# Nanobody design against PTS Lac IIA

The target is PTS Lac IIA from Bombilactobacillus mellis: MEETQLMQIIAQSGTAQSLCQEALNCFQQQQLETGLNKVHQAQTCLKAAQKVHGELLQEFAQENSTETNLLLIHAEDHLTAAETIYALMDNFKVIYQQLEGKK

The starting nanobody, numbered sequentially along its chain: QVQLQESGGGLVQAGGSLRLSCAASGSDESPGVTGWYRQAPGKQRELVAAIIEDGEIIYANSVKGRFTISRDNAANTVYLQMNSLKPEDTAVYYCNVLAVTEDDEAEDYWGQGTQVTVSS

Predicted starting complex, target first:
Amino acid sequence: MEETQLMQIIAQSGTAQSLCQEALNCFQQQQLETGLNKVHQAQTCLKAAQKVHGELLQEFAQENSTETNLLLIHAEDHLTAAETIYALMDNFKVIYQQLEGKK
Amino acid sequence: QVQLQESGGGLVQAGGSLRLSCAASGSDESPGVTGWYRQAPGKQRELVAAIIEDGEIIYANSVKGRFTISRDNAANTVYLQMNSLKPEDTAVYYCNVLAVTEDDEAEDYWGQGTQVTVSS
């Protein structure tokens, strides 16, 4: 049960990170619309990971569990990384828009 | 629309091998995770293996060392090589993608599944 949830968090967060990186590549190539679509897809993946993570935390609280293992740590690392890069995507969008505007 | 086609299941004796394939086609909006799940009768669907766009691979403990996931990007196909099969591996195997709906929600999109039956 928890193994599947942890693996889902890792995979969905990893996909969100990858999509954010692809979006940055699009911004660098002045493909703003394509890049923003990838940011939207990243947000969707991140929301899915966050939902699974919330369900897992609620289950741990109900069972009074404080169990820690490497898979849990790996999942938390991926989720945090995805949240961090996603939070910066609007800043990157503005930066590249300003660079394009300097014709 | 994303379309998934699973194949390669069947009946095999314990200790045997099978190779599953999942071909994806249709939508250019399919950014989801490519992975394999399985569901035995009366059990919850569980993630067996996943491969992430950056090449990271994860496996469920129950299949580590026996199963190998791989991807052929040119063919848009993901494979699951299953070796040293056990009766406990008997299940319907599904591949999935995570798709974005028109309502901006994440939704799992599943194939029809392929039956794997491992006899003792």

All structures and binding outcomes here are computed predictions, and none comes from an experiment.

## Contacts from the three CDR loops

The binder's Ile58, in CDR2, rests against the target's Met7 and Ile10. Is the I58T mutant predicted to bind more strongly or more weakly than the starting design?

Result: More weakly. Thr58 keeps Met7 but loses Ile10, and the binder's Val33 and Ile52 also shed contacts. A smaller, polar side chain probably covers this hydrophobic patch less well.

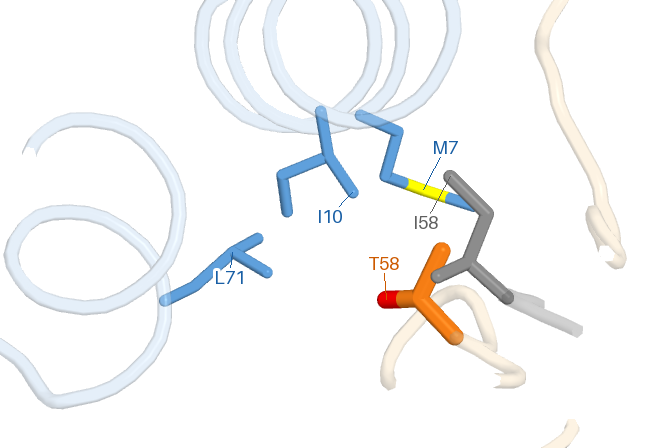
I58T near target Met7, Ile10 and Leu71, with the old side chain in gray, the new one in orange and target residues in blue. These views use one predicted model apiece and draw its polar contacts as dashes; the text follows the consensus of the predictions, so the two can differ.

In CDR3, Val100 lies against the target's Gln41 and Thr44. Does V100N undermine what the starting design already does well?

Result: No, predicted binding keeps pace. Asn100 touches and hydrogen-bonds to the target's His40 and Thr44, which may offset the loss of Gln41. With no gain, valine stays.

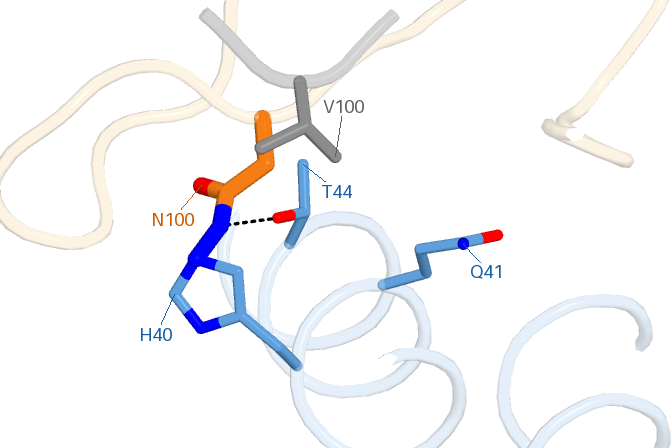
V100N near target His40, Gln41 and Thr44.

In CDR1, Glu29 has no steady partner and Val33 meets the target's Ala11 and Gln12. In CDR2, Ile52 covers target Ile10, Ala11 and Gly14, alongside Ile58. Is there any binding benefit from combining E29F, V33L, I52A and I58F?

Result: None, the set is a large predicted liability. The mutant has no reliably modelled position on the target, and this comparison cannot single out an edit.

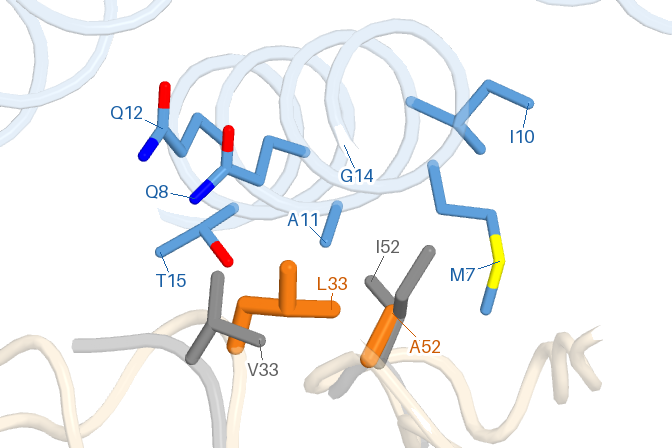
V33L and I52A overlaid on the earlier pose, near target Ile10, Ala11, Gln12 and Gly14.

Asp104 in CDR3 touches the target's His40 and hydrogen-bonds to it. What happens to binding with D104N?

Result: It is predicted to stay roughly unchanged, so aspartate remains. Asn104 only grazes target His40, Thr44 and Lys47, suggesting that neither the charge nor the hydrogen bond is essential in this design.

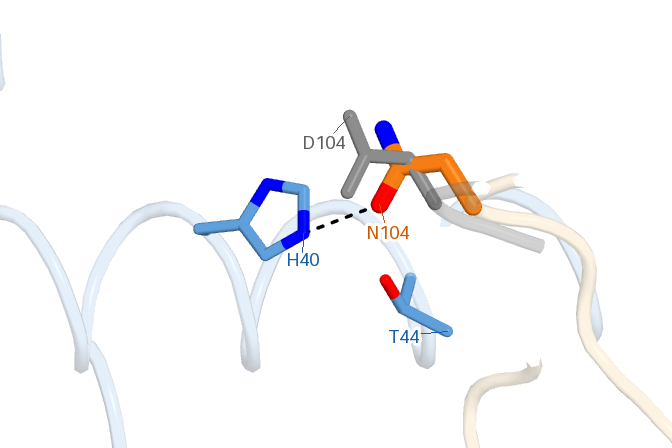
D104N near target His40 and Thr44.

Ile58 sits on the target's Met7 and Ile10. Is I58F alone likely to make the binder stickier?

Result: No, it is predicted to be far less sticky, and no dependable complex emerges. Phenylalanine is hydrophobic too, so its rigid bulk is the likely problem. This edit could by itself account for the earlier mutant that contained it.

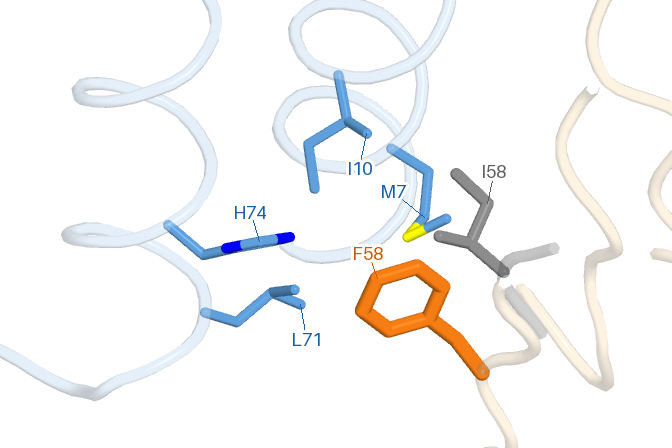
I58F near target Met7, Ile10, Leu71 and His74.

Glu56 in CDR2 hydrogen-bonds to the target's His74 and His78. Does E56W leave binding intact?

Result: No, it severely impairs predicted binding and leaves the binder's placement uncertain. Tryptophan cannot accept hydrogen bonds as a carboxylate does, and it may also be too large here.

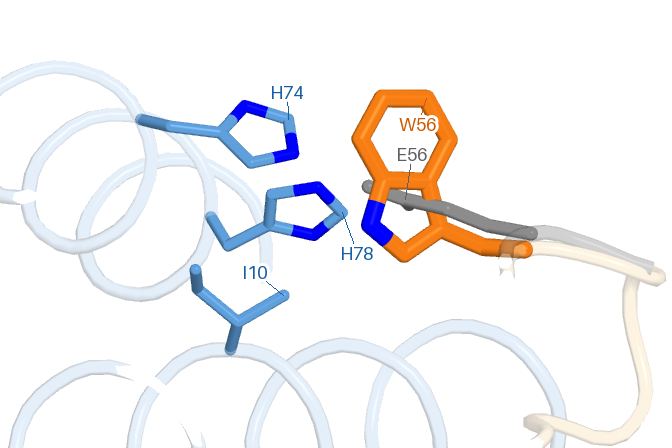
E56W overlaid on the earlier pose, near target Ile10, His74 and His78.

Pro31 in CDR1 brushes the target's Gln41, and Tyr59 in CDR2 brushes its Glu3 and Met7. In CDR3, Leu98 meets target Gln12 and Cys45, while Val100 meets Gln41 and Thr44. Is a mutant with P31H, Y59D, L98F and V100R a stronger or weaker binder?

Result: Much weaker, by prediction, with no trustworthy arrangement of the two proteins. Larger side chains at 98 and 100 could crowd the interface, but their effects cannot be separated from the other edits.

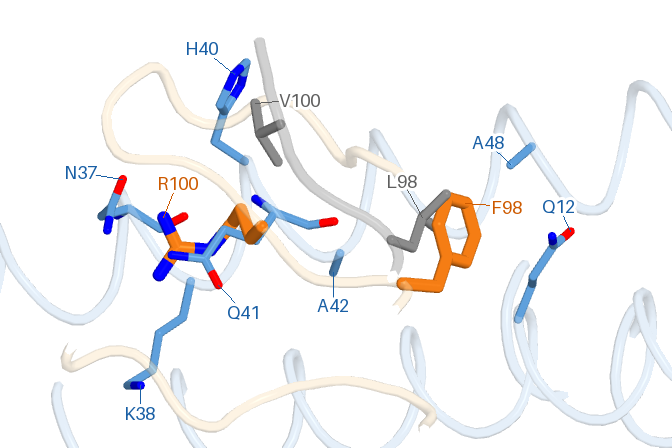
V100R and L98F overlaid on the earlier pose, near target Gln12, Lys38, His40 and Gln41.

## Around the target's Thr15 and Glu22, and along the rim

The binder's Glu53, in CDR2, touches the target's Ser18 and lies close to its Glu22. Does E53R undermine what the starting design does well?

Result: No, it builds on it, with a large predicted gain. Arg53 forms a salt bridge with Glu22 and lies along target Thr15, Ser18 and Leu19. Turning repulsion into attraction probably outweighs the nearby positive charge of target Lys38 and a lost contact between binder Val33 and target Gln12. This mutant becomes the best design so far.

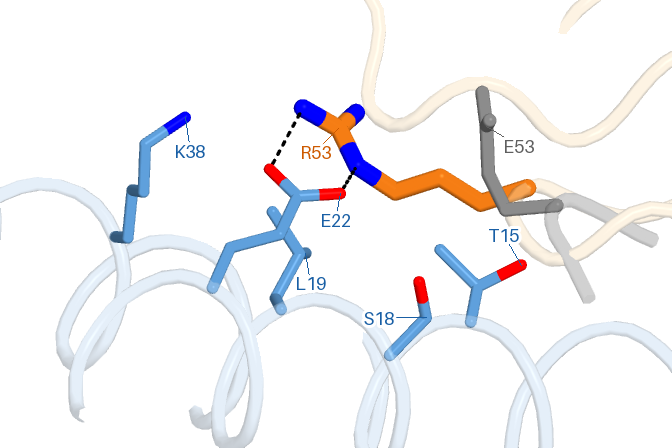
E53R near target Thr15, Ser18, Leu19, Glu22 and Lys38.

Arg53 now reaches across the target's Thr15, Ser18 and Leu19 to pair with Glu22. Does R53Q bring any binding benefit?

Result: None, it is a predicted liability. Gln53 only skims Thr15, Ser18 and Glu22, and binder Glu56 loses its hydrogen bond to target His78. Arginine apparently does more than remove an unfavorable charge, since a neutral polar residue cannot match it.

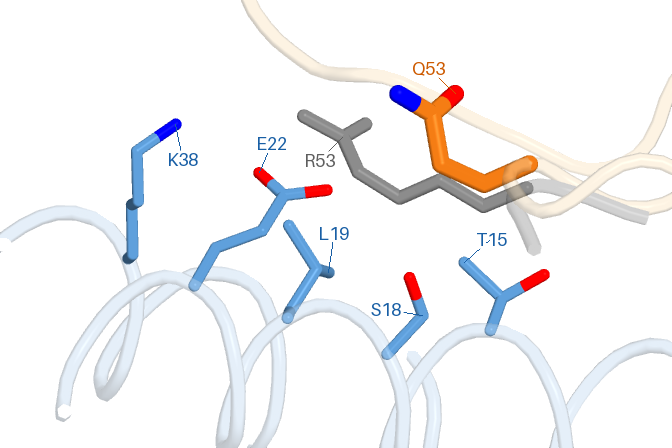
R53Q near target Thr15, Ser18, Leu19, Glu22 and Lys38.

Gly32 in CDR1 makes no lasting contact with the target. What happens to binding with G32F?

Result: Predicted binding improves. Phe32 nestles among the target's Thr15, Leu19, Gln41, Thr44 and Cys45, and its backbone hydrogen-bonds to Thr15. Neighboring binder residues gain some contacts and lose others, but the ring seems to fill space that glycine left unused. G32F joins E53R in the best design so far.

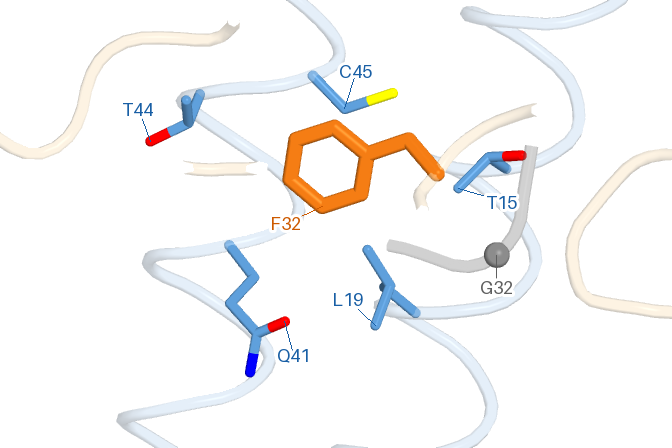
G32F near target Thr15, Leu19, Gln41, Thr44 and Cys45.

Asp104 still holds the target's His40 through close contact and a hydrogen bond. Is D104T likely to make the binder stickier?

Result: No, likely less sticky. Thr104 makes only glancing contact with target Asn37, His40 and Gln41, and the binder's Phe32, Val33 and Ile58 each lose a contact, although Ile52 gains one. Asparagine gave up the same hydrogen bond harmlessly, so these wider shifts may matter more.

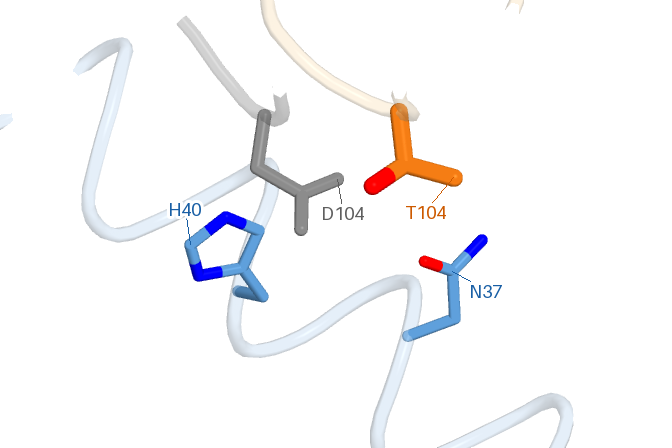
D104T near target Asn37 and His40, with the old binder overlaid on the new pose.

Phe32 sits between the target's Thr15 and Cys45, and Ile58 covers its Met7, Ile10 and Ala11. In CDR3, Glu105 and Ala106 lightly touch target Thr44, with Ala106 also near Ala48. Do F32Y, I58V, E105D and A106S together leave binding intact?

Result: No, they badly impair predicted binding. Tyr32 hydrogen-bonds to target Gln41 and keeps Leu19, but loses Thr15, Thr44 and Cys45. Val58 retains only Met7, residues 105 and 106 have no steady partners, and binder Asp104 releases target His40. The losses probably outweigh a few gains elsewhere, though no single edit can be blamed from this mutant.

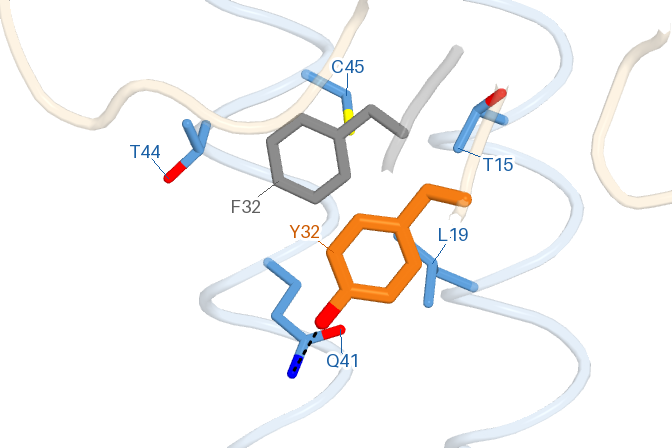
F32Y near target Thr15, Leu19, Gln41, Thr44 and Cys45.

Phe32 and Arg53 both contact the target's Thr15 and Leu19, Val33 meets its Ala11 and Gln12, and Glu105 grazes its Thr44. Is a mutant with F32E, V33Y, R53P and E105L stronger or weaker than the best design so far?

Result: Far weaker in the prediction, with no credible binding pose. The set removes both the ring at 32 and the charge at 53, which is a plausible cause, but the share of each edit is unknown.

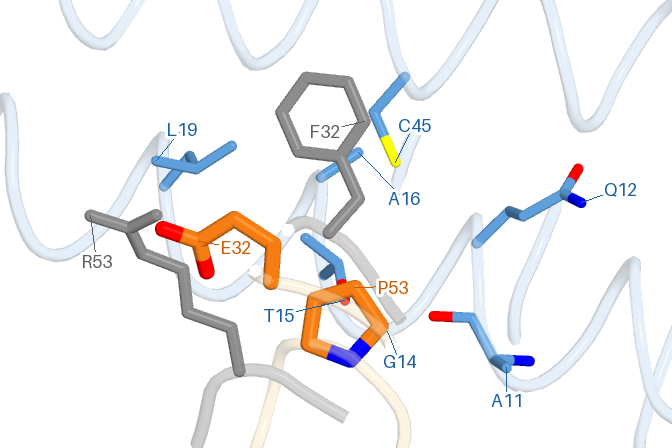
F32E and R53P overlaid on the earlier pose, near target Thr15, Leu19 and Cys45.

Arg53 combines contact with the target's Thr15 and Leu19 with a salt bridge to its Glu22. Does R53L undermine what the best design so far does well?

Result: Yes, it undermines predicted binding. Leu53 still touches Thr15 and Leu19 but cannot form the salt bridge, and the binder's Phe32 and Val33 each lose a contact. Together with the glutamine and glutamate versions, this points to positive charge as a key asset here.

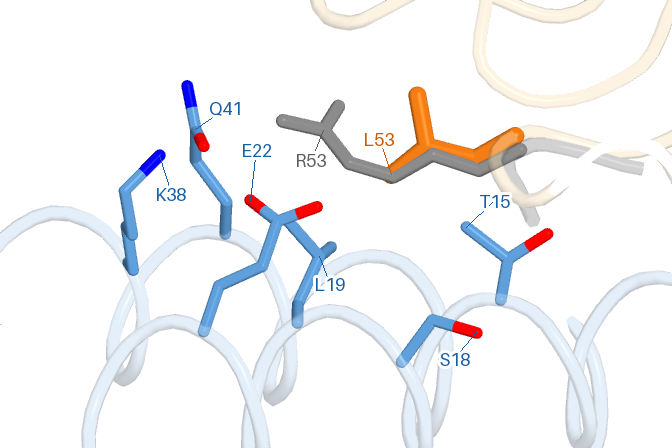
R53L near target Thr15, Leu19, Glu22 and Lys38.

Tyr59 in CDR2 makes only slight contact with the target's Met7. Is there any binding benefit from Y59R?

Result: Neither benefit nor harm is predicted, so tyrosine stays. Arg59 is just as loosely associated with Met7, while binder Arg53 adds contact with target Glu22. Position 59 appears too peripheral for this edit to matter.

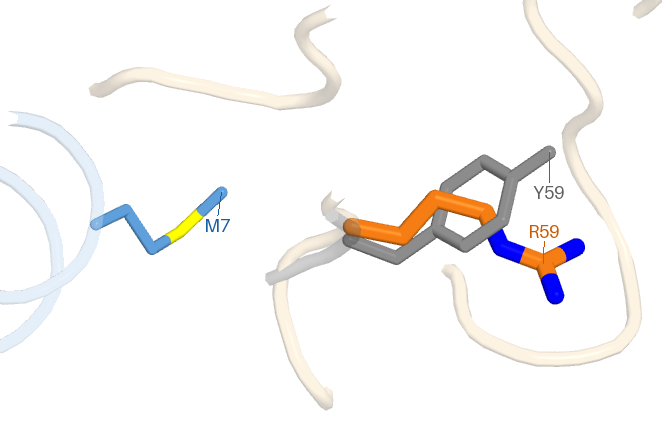
Y59R near target Met7.

## The surface from the target's Thr15 to Cys45

The binder's Phe32 touches target Thr15, Leu19, Gln41, Thr44 and Cys45. What happens to binding with F32T?

Result: Predicted binding gets weaker. Thr32 keeps the backbone hydrogen bond and its contacts with Thr15 and Cys45, but no longer reaches Leu19, Gln41 or Thr44. The ring's broad coverage therefore seems to count beyond the backbone bond.

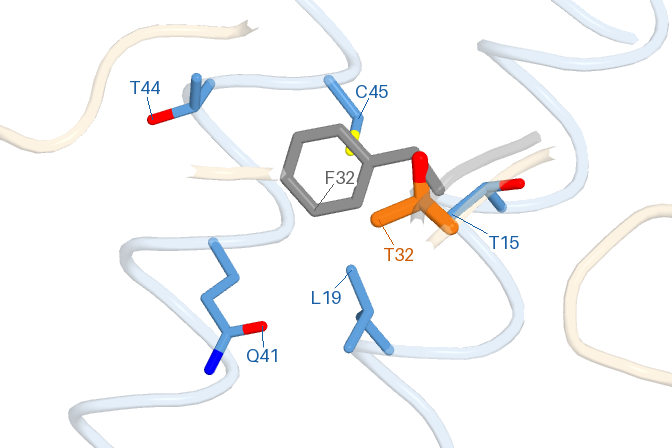
F32T near target Thr15, Leu19, Gln41, Thr44 and Cys45.

Phe32 presents an unsubstituted ring to that same surface. Is F32Y alone likely to make the binder stickier?

Result: No, it is predicted to be much less sticky. Tyr32 loses target Thr44 but keeps the other contacts and adds a hydrogen bond to target Gln41, so the contacts do not explain a drop this large. The hydroxyl may be costly to fit or bury. This edit could suffice to explain the earlier mutant that included it.

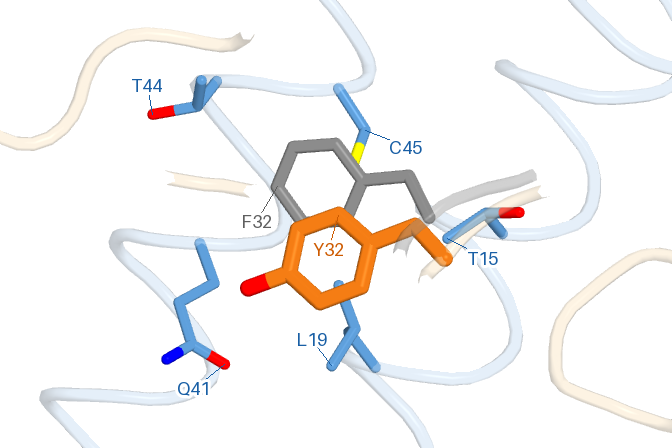
F32Y near target Thr15, Leu19, Gln41, Thr44 and Cys45.

In CDR2, Ile52 meets the target's Ala11 and Gly14, and Asp54 meets its Ser18. In CDR3, Val100 now only grazes target Thr44, and Asp104 hydrogen-bonds to target His40. Do I52A, D54S, V100I and D104W together leave binding intact?

Result: Yes, and they improve predicted binding. Ala52 keeps only Ala11, and Ser54 skims Gly14 and Ser18. Ile100 settles against Gln41 and Thr44, while Trp104 covers His40 and Gln41 and makes a backbone hydrogen bond to Thr44. Binder Glu56 also regains its bond to target His78. Closer CDR3 contact may help, but the credit belongs to the set, and all four edits enter the best design so far.

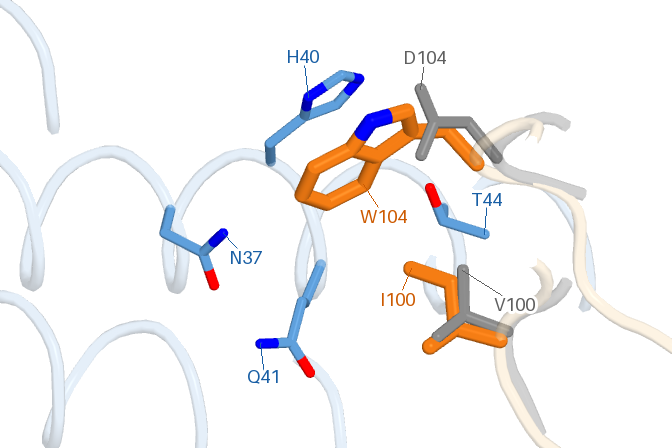
D104W and V100I near target Asn37, His40, Gln41 and Thr44.

Trp104 lies over the target's His40 and Gln41, with its backbone bonded to target Thr44. Is the W104Q mutant a stronger or weaker binder than the best design so far?

Result: Neither, it is predicted to be about on par, and tryptophan stays. Gln104 keeps the backbone hydrogen bond but gives up the His40 and Gln41 contacts. The large ring is thus unlikely to be the main source of the preceding gain.

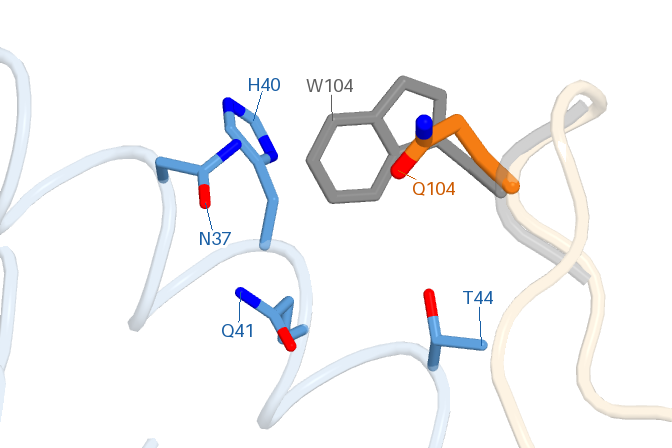
W104Q near target Asn37, His40, Gln41 and Thr44.

## The interface as a whole

The best design overall carries G32F, I52A, E53R, D54S, V100I and D104W. It is predicted to bind far better than the starting nanobody, with a confidently modelled interface.

Its sequence is: QVQLQESGGGLVQAGGSLRLSCAASGSDESPFVTGWYRQAPGKQRELVAAIARSGEIIYANSVKGRFTISRDNAANTVYLQMNSLKPEDTAVYYCNVLAITEDWEAEDYWGQGTQVTVSS

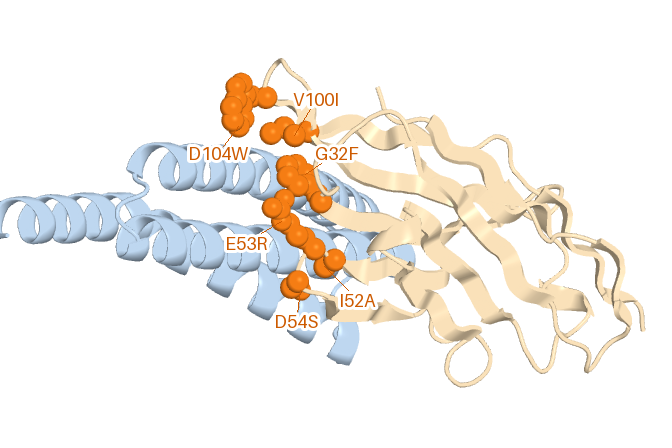
The final complex, with the target in pale blue, the binder in pale orange and the side chains that differ from the start as orange spheres.

For this largely helical surface, the predictions most clearly favor two binder residues. Arginine at 53 pairs with the target's Glu22 while lying along its Thr15 and Leu19, and glutamate, glutamine and leucine all fall short. Phenylalanine at 32 spans target Thr15, Leu19, Gln41, Thr44 and Cys45, where glycine and threonine offer less and tyrosine fares far worse.

They also favor keeping Ile58, a medium-sized hydrophobic side chain, against the target's Met7 and Ile10, and Glu56 as a hydrogen-bond partner for its His78. Threonine or phenylalanine at 58 and tryptophan at 56 are best avoided. The binder's framework residues Tyr37, Leu47, Ala60 and Asn61 contact the target between Glu3 and Gln8, but their importance is untested. Binder Val33 and Leu98, beside target Gln12, are never edited alone.

Other positions allow more freedom. Binder position 59 accepts tyrosine or arginine, and 100 accepts valine or asparagine, with isoleucine favored only as part of a set that includes Ala52, Ser54 and Trp104. At 104, asparagine matches aspartate and glutamine matches tryptophan in their respective designs, while threonine is disfavored. Overall, the predictions favor a positive charge facing the target's Glu22 and nonpolar side chains that closely fit the space available.